Substitutions in a nanobody against a VapC family toxin

The target is a VapC family toxin of a type II toxin-antitoxin system from Bacteroidota.

Target sequence: MNYLLDTNILVGYVRDKQFSEKIRKDLNFPNADDLFGISVVSLGELRSLALRRKWGQPKKMDLKSLVEELIILDINSEDIIDKYAEIEAFSQNELAYKPLKTSARNMGKNDLWIAATASVTQAQLVTTDKDFDHLRDYYLDIYFIDVKNY

Starting nanobody, numbered sequentially along the chain: QVQLVESGGGSVQAGGSLRLSCAASGRNFKVYVVAWFRQAPGKERENVAVITPSGRPIYYAESVKGRFTISRDNAKNTVYLQMNSLKPEDTAVYYCAATKILSDYNRLVSAYDYWGQGTQVTVSS

In silico complex, binder last:
Amino acid sequence: MNYLLDTNILVGYVRDKQFSEKIRKDLNFPNADDLFGISVVSLGELRSLALRRKWGQPKKMDLKSLVEELIILDINSEDIIDKYAEIEAFSQNELAYKPLKTSARNMGKNDLWIAATASVTQAQLVTTDKDFDHLRDYYLDIYFIDVKNY
Amino acid sequence: QVQLVESGGGSVQAGGSLRLSCAASGRNFKVYVVAWFRQAPGKERENVAVITPSGRPIYYAESVKGRFTISRDNAKNTVYLQMNSLKPEDTAVYYCAATKILSDYNRLVSAYDYWGQGTQVTVSS
Repeated sequence: MNYLLDTNILVGYVRDKQFSEKIRKDLNFPNADDLFGISVVSLGELRSLALRRKWGQPKKMDLKSLVEELIILDINSEDIIDKYAEIEAFSQNELAYKPLKTSARNMGKNDLWIAATASVTQAQLVTTDKDFDHLRDYYLDIYFIDVKNY
Repeated sequence: QVQLVESGGGSVQAGGSLRLSCAASGRNFKVYVVAWFRQAPGKERENVAVITPSGRPIYYAESVKGRFTISRDNAKNTVYLQMNSLKPEDTAVYYCAATKILSDYNRLVSAYDYWGQGTQVTVSS
């Protein structure tokens, strides 16, 4: 699997035509030999958002069509569970053999699952969020999408 | 929304070969994990092999290792099971199955959302 998309990429894709056009162009999504995936936790977050924001049928169909292009990665894997624990300990600066250079961080739990999944699968994490940056060069290969240029 | 149709089954003498095909219709088959299962009369359905969307085999049953090869051609929306050195114990109905979820549970029947109708393989002494 080549790319793991974080939740905010999928939200932007469904909400913003210019953003979805940039994703299609920049990543050659979805027509490529590259494989795109999401974590099951992102799917849960997206479905929650659709309910809470009372999305109409066109936006629900857009989400369904988008998810049809993606492989879904479960988190119930010993490798992903172990990586979650390691990334959390590292982020809190509680991993003695691998000290964090910046202040300790308390990452969101779903972000920890997404990071662990990307690390284990060796996928580039596609994200609009700098909250993963401390993991660059240690756990993640990050493809950053700058939303300020849309 | 994937429909699966198996083909290539039949009767063969022990030591022979068969190639099973699992043809898919529907959208985006390339993002599915695909498995072959088999069921002999009076036995539970067992996993034979699993292949990832990228075409990487991730499981073979111990009883078929070195004899069976799972592969896929995403341009043709087809997954194959090449069965060599067939034994009478390989006699079963063979099913292909697909799911979008890649997990450690892809060896289990319960992991799969879509199933074909099956194709009979009979290996005689």

All structures and effects on binding described here are computed rather than measured, and they may be mistaken.

The first round makes the substitution Leu102Pro in the nanobody's CDR3. Leu102 rests against Ile71 and Leu73 on a strand of the target, and its main chain forms hydrogen bonds with the main chain of target Ile72 and Asp74. The substitution is predicted to weaken binding severely, and the starting design remains the baseline, the best design so far. The variant cannot be placed on the target with confidence. Proline has no amide hydrogen to donate and restricts the backbone's shape, so it probably disrupts the strand-like pairing between the two chains.

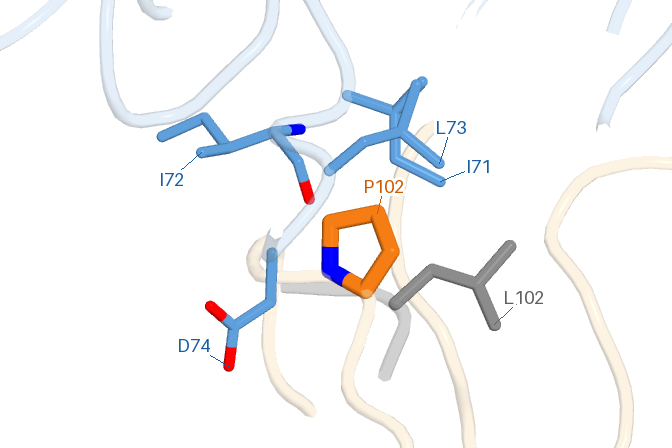
Leu102Pro, laid onto the earlier design's pose, is shown with target Ile71, Ile72, Leu73 and Asp74, with the old side chain gray, the new one orange and the target's residues blue. Each close-up shows one of several predicted models, with close polar atoms joined by dashes; only those that persist from model to model count as bonds in the text.

The next round tests Ser103Tyr, at a CDR3 position where the small serine lies against target Asp74. This variant is a poorer predicted binder than the baseline and is set aside. Its position on the target is uncertain, but a plausible reading is that an aromatic ring needs more room than is available so close to the paired backbones.

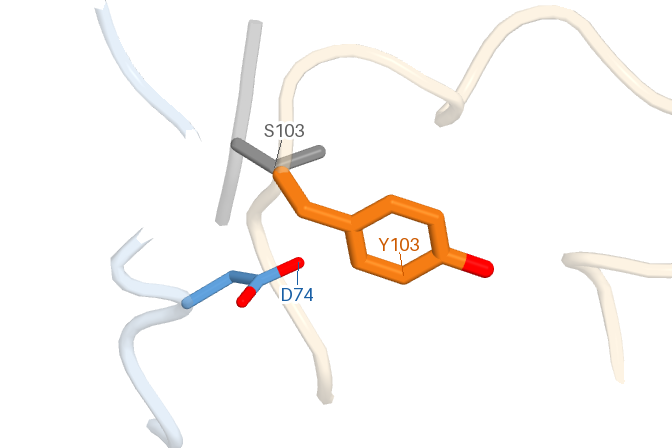
Ser103Tyr is shown with target Asp74.

In CDR2, Pro53 touches the side chain of target Ile71, and the following round makes Pro53Leu. The change is predicted to be harmful and is not kept. No reliable model of the complex emerges. Leucine is a natural partner for isoleucine, so hydrophobic character alone seems insufficient here; the compact shape of proline, or its restraint on the loop, may matter more.

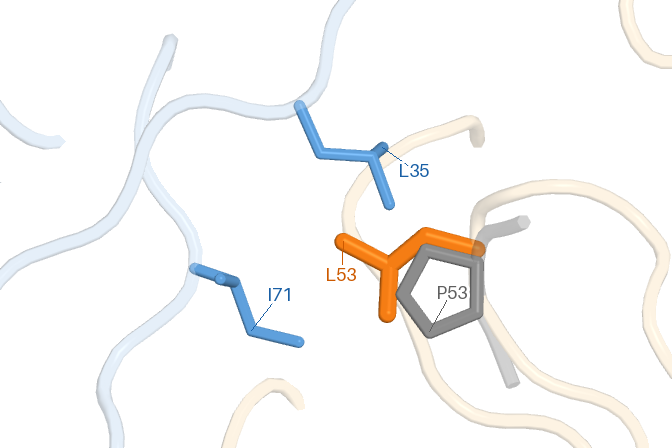
Pro53Leu is shown with target Leu35 and Ile71.

Pro53Ile then replaces the same proline, and its contact with target Ile71, with a side chain that branches close to the backbone. It comes out behind the baseline in the prediction, again without a dependable binding arrangement. Moving the branch point does not help, which suggests that neither aliphatic shape reproduces what the proline ring provides.

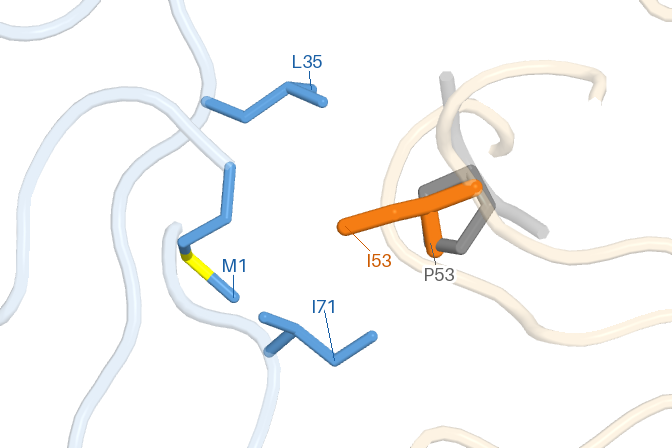
Pro53Ile is shown with target Met1, Leu35 and Ile71.

The next round combines Leu102Lys and Tyr105Asn in CDR3. Leu102 covers target Ile71 and Leu73 while pairing with the target's backbone, and Tyr105 lies against target Asn76 and forms a hydrogen bond with it. Together the substitutions are predicted to impair binding, and neither is carried forward. The new contacts cannot be established. A positive charge beside hydrophobic side chains could be costly, as could losing the tyrosine's hold on Asn76, but this round cannot separate the two.

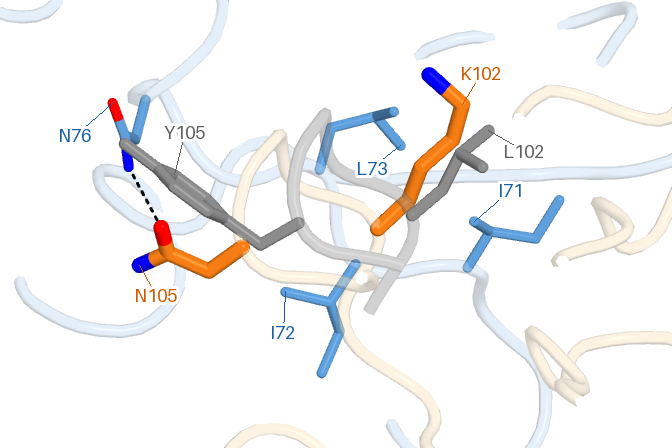
Leu102Lys and Tyr105Asn are shown with target Ile71, Ile72, Leu73 and Asn76.

Asn28Gly alters CDR1 where it meets the end of a target helix. Asn28 forms hydrogen bonds with the backbone of target Glu68 and with Glu69. Predicted binding is weaker, so the asparagine stays. The model does not settle on a clear complex. Glycine has no side chain to supply polar contacts and also makes a loop more flexible, and either effect could loosen this edge of the interface.

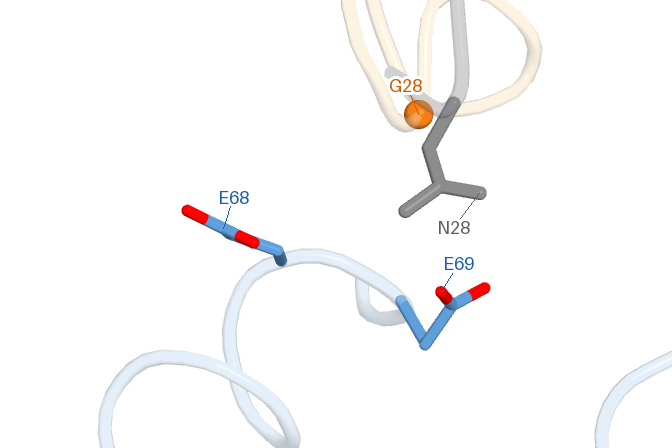
Asn28Gly is shown with target Glu68 and Glu69.

Pro53Tyr puts an aromatic ring with a hydroxyl group in place of the CDR2 proline that touches target Ile71. The variant is a poorer predicted binder, and the baseline stands. With no trustworthy placement, there is no evidence that the longer side chain gains anything. It may be too large for the space, and it also gives up proline's backbone restraint.

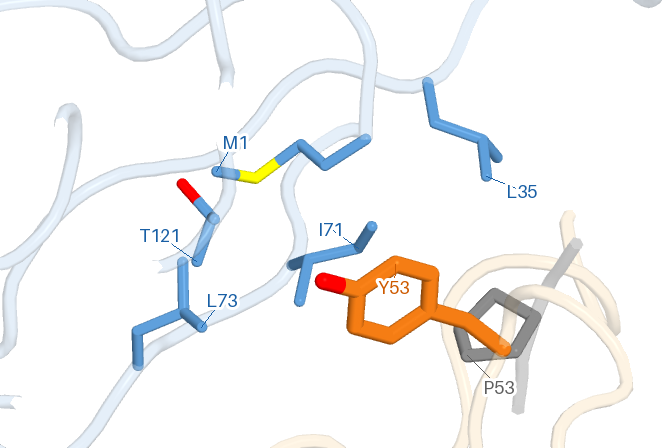
Pro53Tyr is shown with target Met1, Leu35, Ile71, Leu73 and Thr121.

Pro53Trp offers target Ile71 the largest aromatic side chain in exchange for the same proline contact. It is predicted to weaken binding and is discarded. The complex is again poorly defined. Taken together, the replacements of Pro53 suggest that this position depends on fit or loop shape, for which extra hydrophobic surface does not compensate.

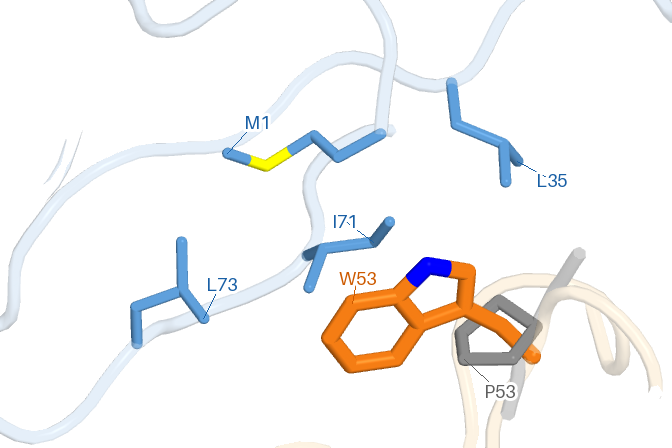
Pro53Trp is shown with target Met1, Leu35, Ile71 and Leu73.

Ile101Thr and Tyr105Phe come together in the next round. In CDR3, Ile101 sits against target Ile72, while Tyr105 touches target Asn76 and is hydrogen bonded to it. The pair comes out behind in the prediction and is not retained. No convincing bound structure is available. Threonine keeps isoleucine's branching but is smaller and more polar, and phenylalanine lacks tyrosine's hydroxyl group. Poorer hydrophobic contact, a lost hydrogen bond or both could be responsible.

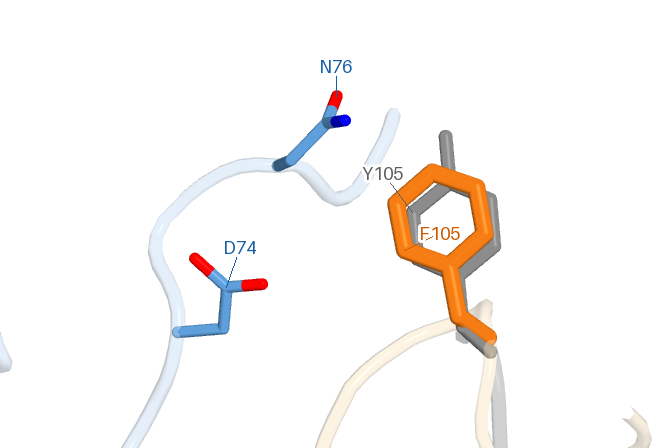
Tyr105Phe is shown with target Asp74 and Asn76.

Another CDR3 round pairs Lys100Arg with Asp104Gly. Lys100 forms hydrogen bonds to the backbone of target Val67 and Leu70, and its own main chain pairs with that of Ile72. Asp104 lies against target Ser77. The combination is predicted to improve binding and becomes the baseline. Arg100 preserves the lysine's hydrogen bonds and adds contact with target Glu68. The backbone of Gly104 now forms a hydrogen bond with target Asn76, while the nanobody's Tyr105 loses its own bond to that residue. Arginine's broad, positively charged tip may suit the backbone carbonyls at the end of the helix, and glycine may let the loop approach Asn76 more closely while removing a negative charge near target Asp74. Neither substitution is tested alone, so the gain belongs to the pair.

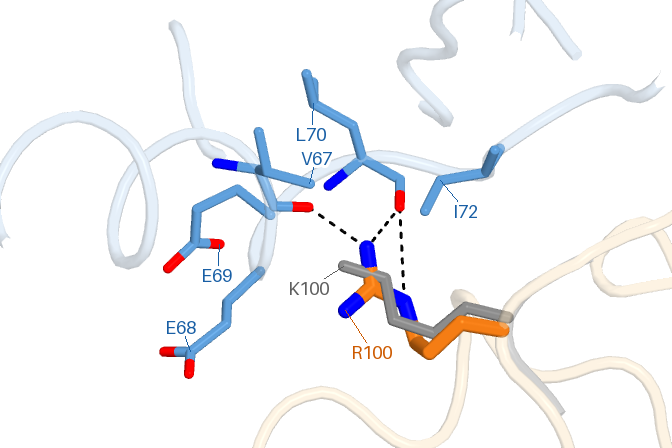
Lys100Arg is shown with target Val67, Glu68, Glu69, Leu70 and Ile72.

On this baseline, Arg100Tyr replaces the residue that binds the backbone of target Val67 and Leu70, touches Glu68 and pairs with Ile72. The substitution is predicted to be very harmful, and arginine is retained. The variant has no well-defined position on the target. Lysine and arginine both carry positively charged hydrogen bond donors on a long, flexible chain. A rigid, neutral tyrosine probably cannot serve the same backbone carbonyls.

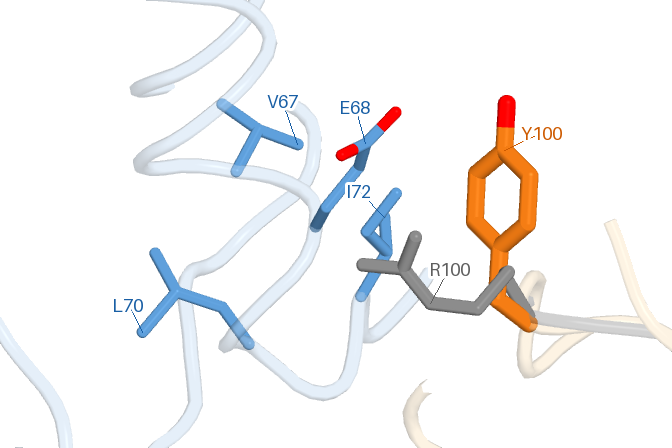
Arg100Tyr, laid onto the earlier design's pose, is shown with target Val67, Glu68, Leu70 and Ile72.

The next round makes Leu102Gln. In the current baseline, Leu102 still pairs with the main chain of target Ile72 and Asp74, although its side chain no longer makes clear contact with Ile71 and Leu73. The substitution is predicted to strengthen binding greatly, and the variant becomes the baseline. Gln102 keeps the backbone pairing and lies against target Leu73, while the nanobody's Arg100 loses its main-chain bond to Ile72. These small shifts do not explain so large a gain. Glutamine may suit a partly exposed position, resting its methylene groups on the target and leaving its neutral amide in water. Unlike proline it preserves the backbone donor, and unlike lysine it adds no charge.

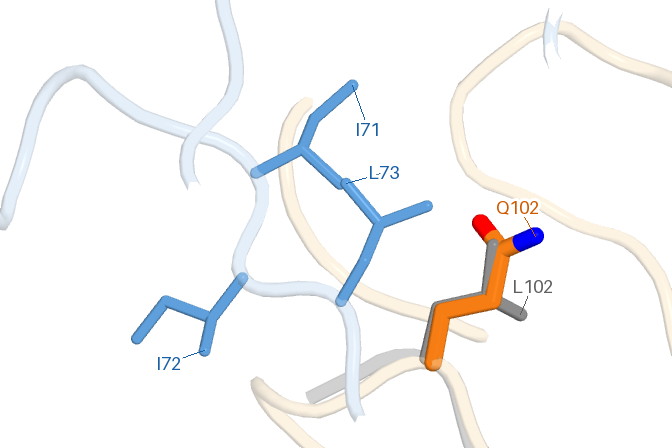
Leu102Gln is shown with target Ile71, Ile72 and Leu73.

Gly104Ala and Tyr105Phe are then made together. The backbone of Gly104 forms a hydrogen bond with target Asn76, which Tyr105 now only grazes. The variant is a much poorer predicted binder, and both substitutions are dropped. Ala104 touches Asn76 but lacks the hydrogen bond, and Phe105 remains as marginal a contact as the tyrosine. The added methyl group may prevent a close approach or a backbone conformation available to glycine. This makes position 104 the likelier cause, although a contribution from phenylalanine cannot be excluded.

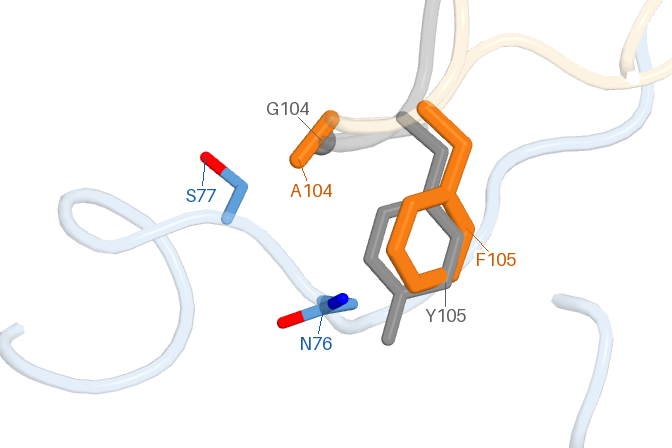
Gly104Ala and Tyr105Phe are shown with target Asn76 and Ser77.

Tyr105Asn is next tested alone, replacing a ring that makes only glancing contact with target Asn76. It is predicted to be helpful and joins the baseline. Asn105 scarcely reaches Asn76 either, so the contacts do not account for the improvement. A small polar residue may simply be better suited than an aromatic ring that contributes little to the interface. The result casts suspicion on lysine in the earlier pairing of Leu102Lys with Tyr105Asn, but the tyrosine still had its hydrogen bond in that baseline, so the comparison is imperfect.

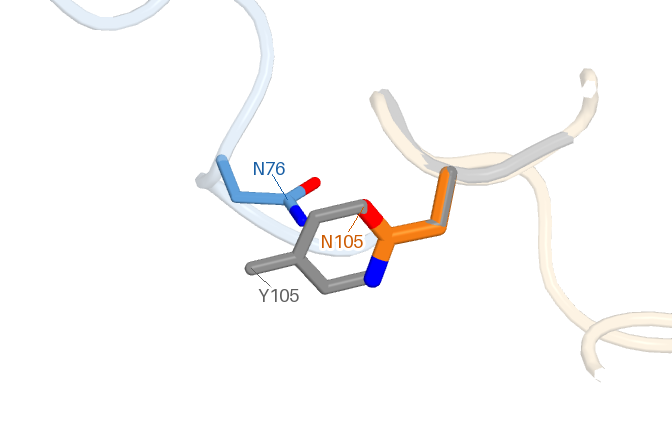
Tyr105Asn is shown with target Asn76.

The following round combines Asn28His in CDR1 with Pro53Ser in CDR2. Asn28 forms hydrogen bonds with the backbone of target Glu68 and with Glu69, and Pro53 touches target Ile71. The variant comes out far behind in the prediction, leaving the baseline unchanged. His28 lies against Glu68 but makes neither of the asparagine's hydrogen bonds, while Ser53 still touches Ile71. The lost polar contacts are a plausible cause, as is the loss of proline's rigidity. Both positions proved sensitive in earlier predictions, and the effect cannot be assigned to one of them.

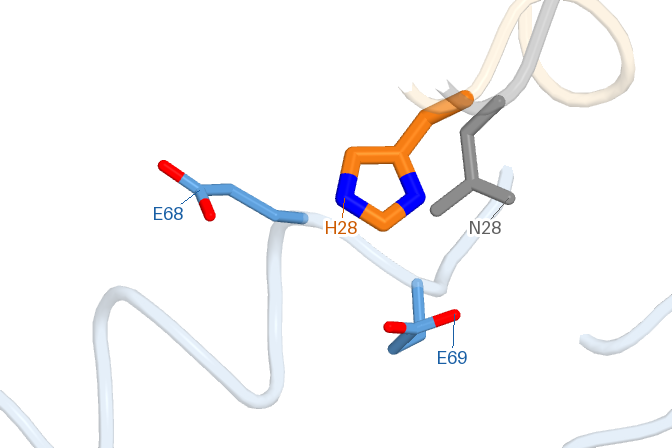
Asn28His is shown with target Glu68 and Glu69.

The best design overall carries Lys100Arg, Leu102Gln, Asp104Gly and Tyr105Asn, all in CDR3. It is a far better predicted binder than the starting nanobody, and its interface is modelled with confidence.

Final sequence: QVQLVESGGGSVQAGGSLRLSCAASGRNFKVYVVAWFRQAPGKERENVAVITPSGRPIYYAESVKGRFTISRDNAKNTVYLQMNSLKPEDTAVYYCAATRIQSGNNRLVSAYDYWGQGTQVTVSS

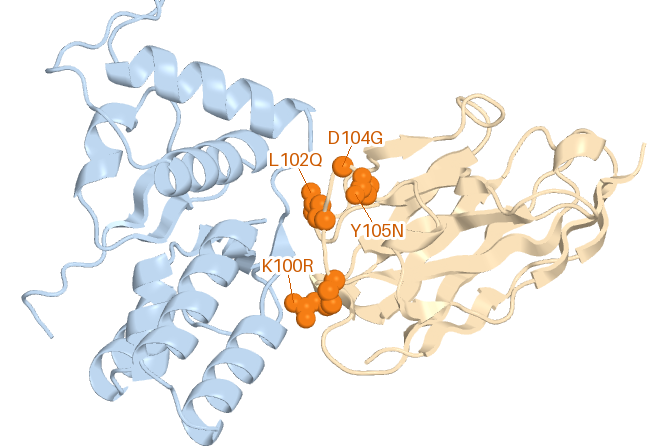
The whole final complex is shown with the target pale blue, the nanobody pale orange and the side chains that differ from the start as orange spheres.

The predictions favor a binder that pairs its backbone with the target's at Ile72 and Asp74 and anchors itself on either side of that stretch. Nanobody position 102 carries the pairing and needs a free backbone amide, with neutral glutamine the best side chain tried. Toward the target's helix, position 100 favors a long, positively charged donor such as arginine for the backbone of Val67 and Leu70, and position 28 favors asparagine for Glu68 and Glu69. At the other end, the preferred arrangement is a small serine at 103 against target Asp74, glycine at 104 with its backbone bonded to target Asn76, and a small polar asparagine at 105.

Around this core, the best model keeps compact hydrophobic contacts: nanobody Val31 on target Leu70 and Ile71, Pro53 on Ile71, and Ile101 on Ile72. The nanobody's Lys30 binds the backbone of target Asn31, Ala32 and Asp34 and touches Leu35, although neither Lys30 nor Val31 is varied. The predictions argue against proline at 102, tyrosine at 100 or 103, glycine at 28, and larger hydrophobic residues at 53. Lysine at 102, threonine at 101, alanine at 104, phenylalanine at 105, histidine at 28 and serine at 53 are also suspect, though each appears only in combination. On this surface, the predictions reward satisfied backbone hydrogen bonds and close fit more than added hydrophobic bulk.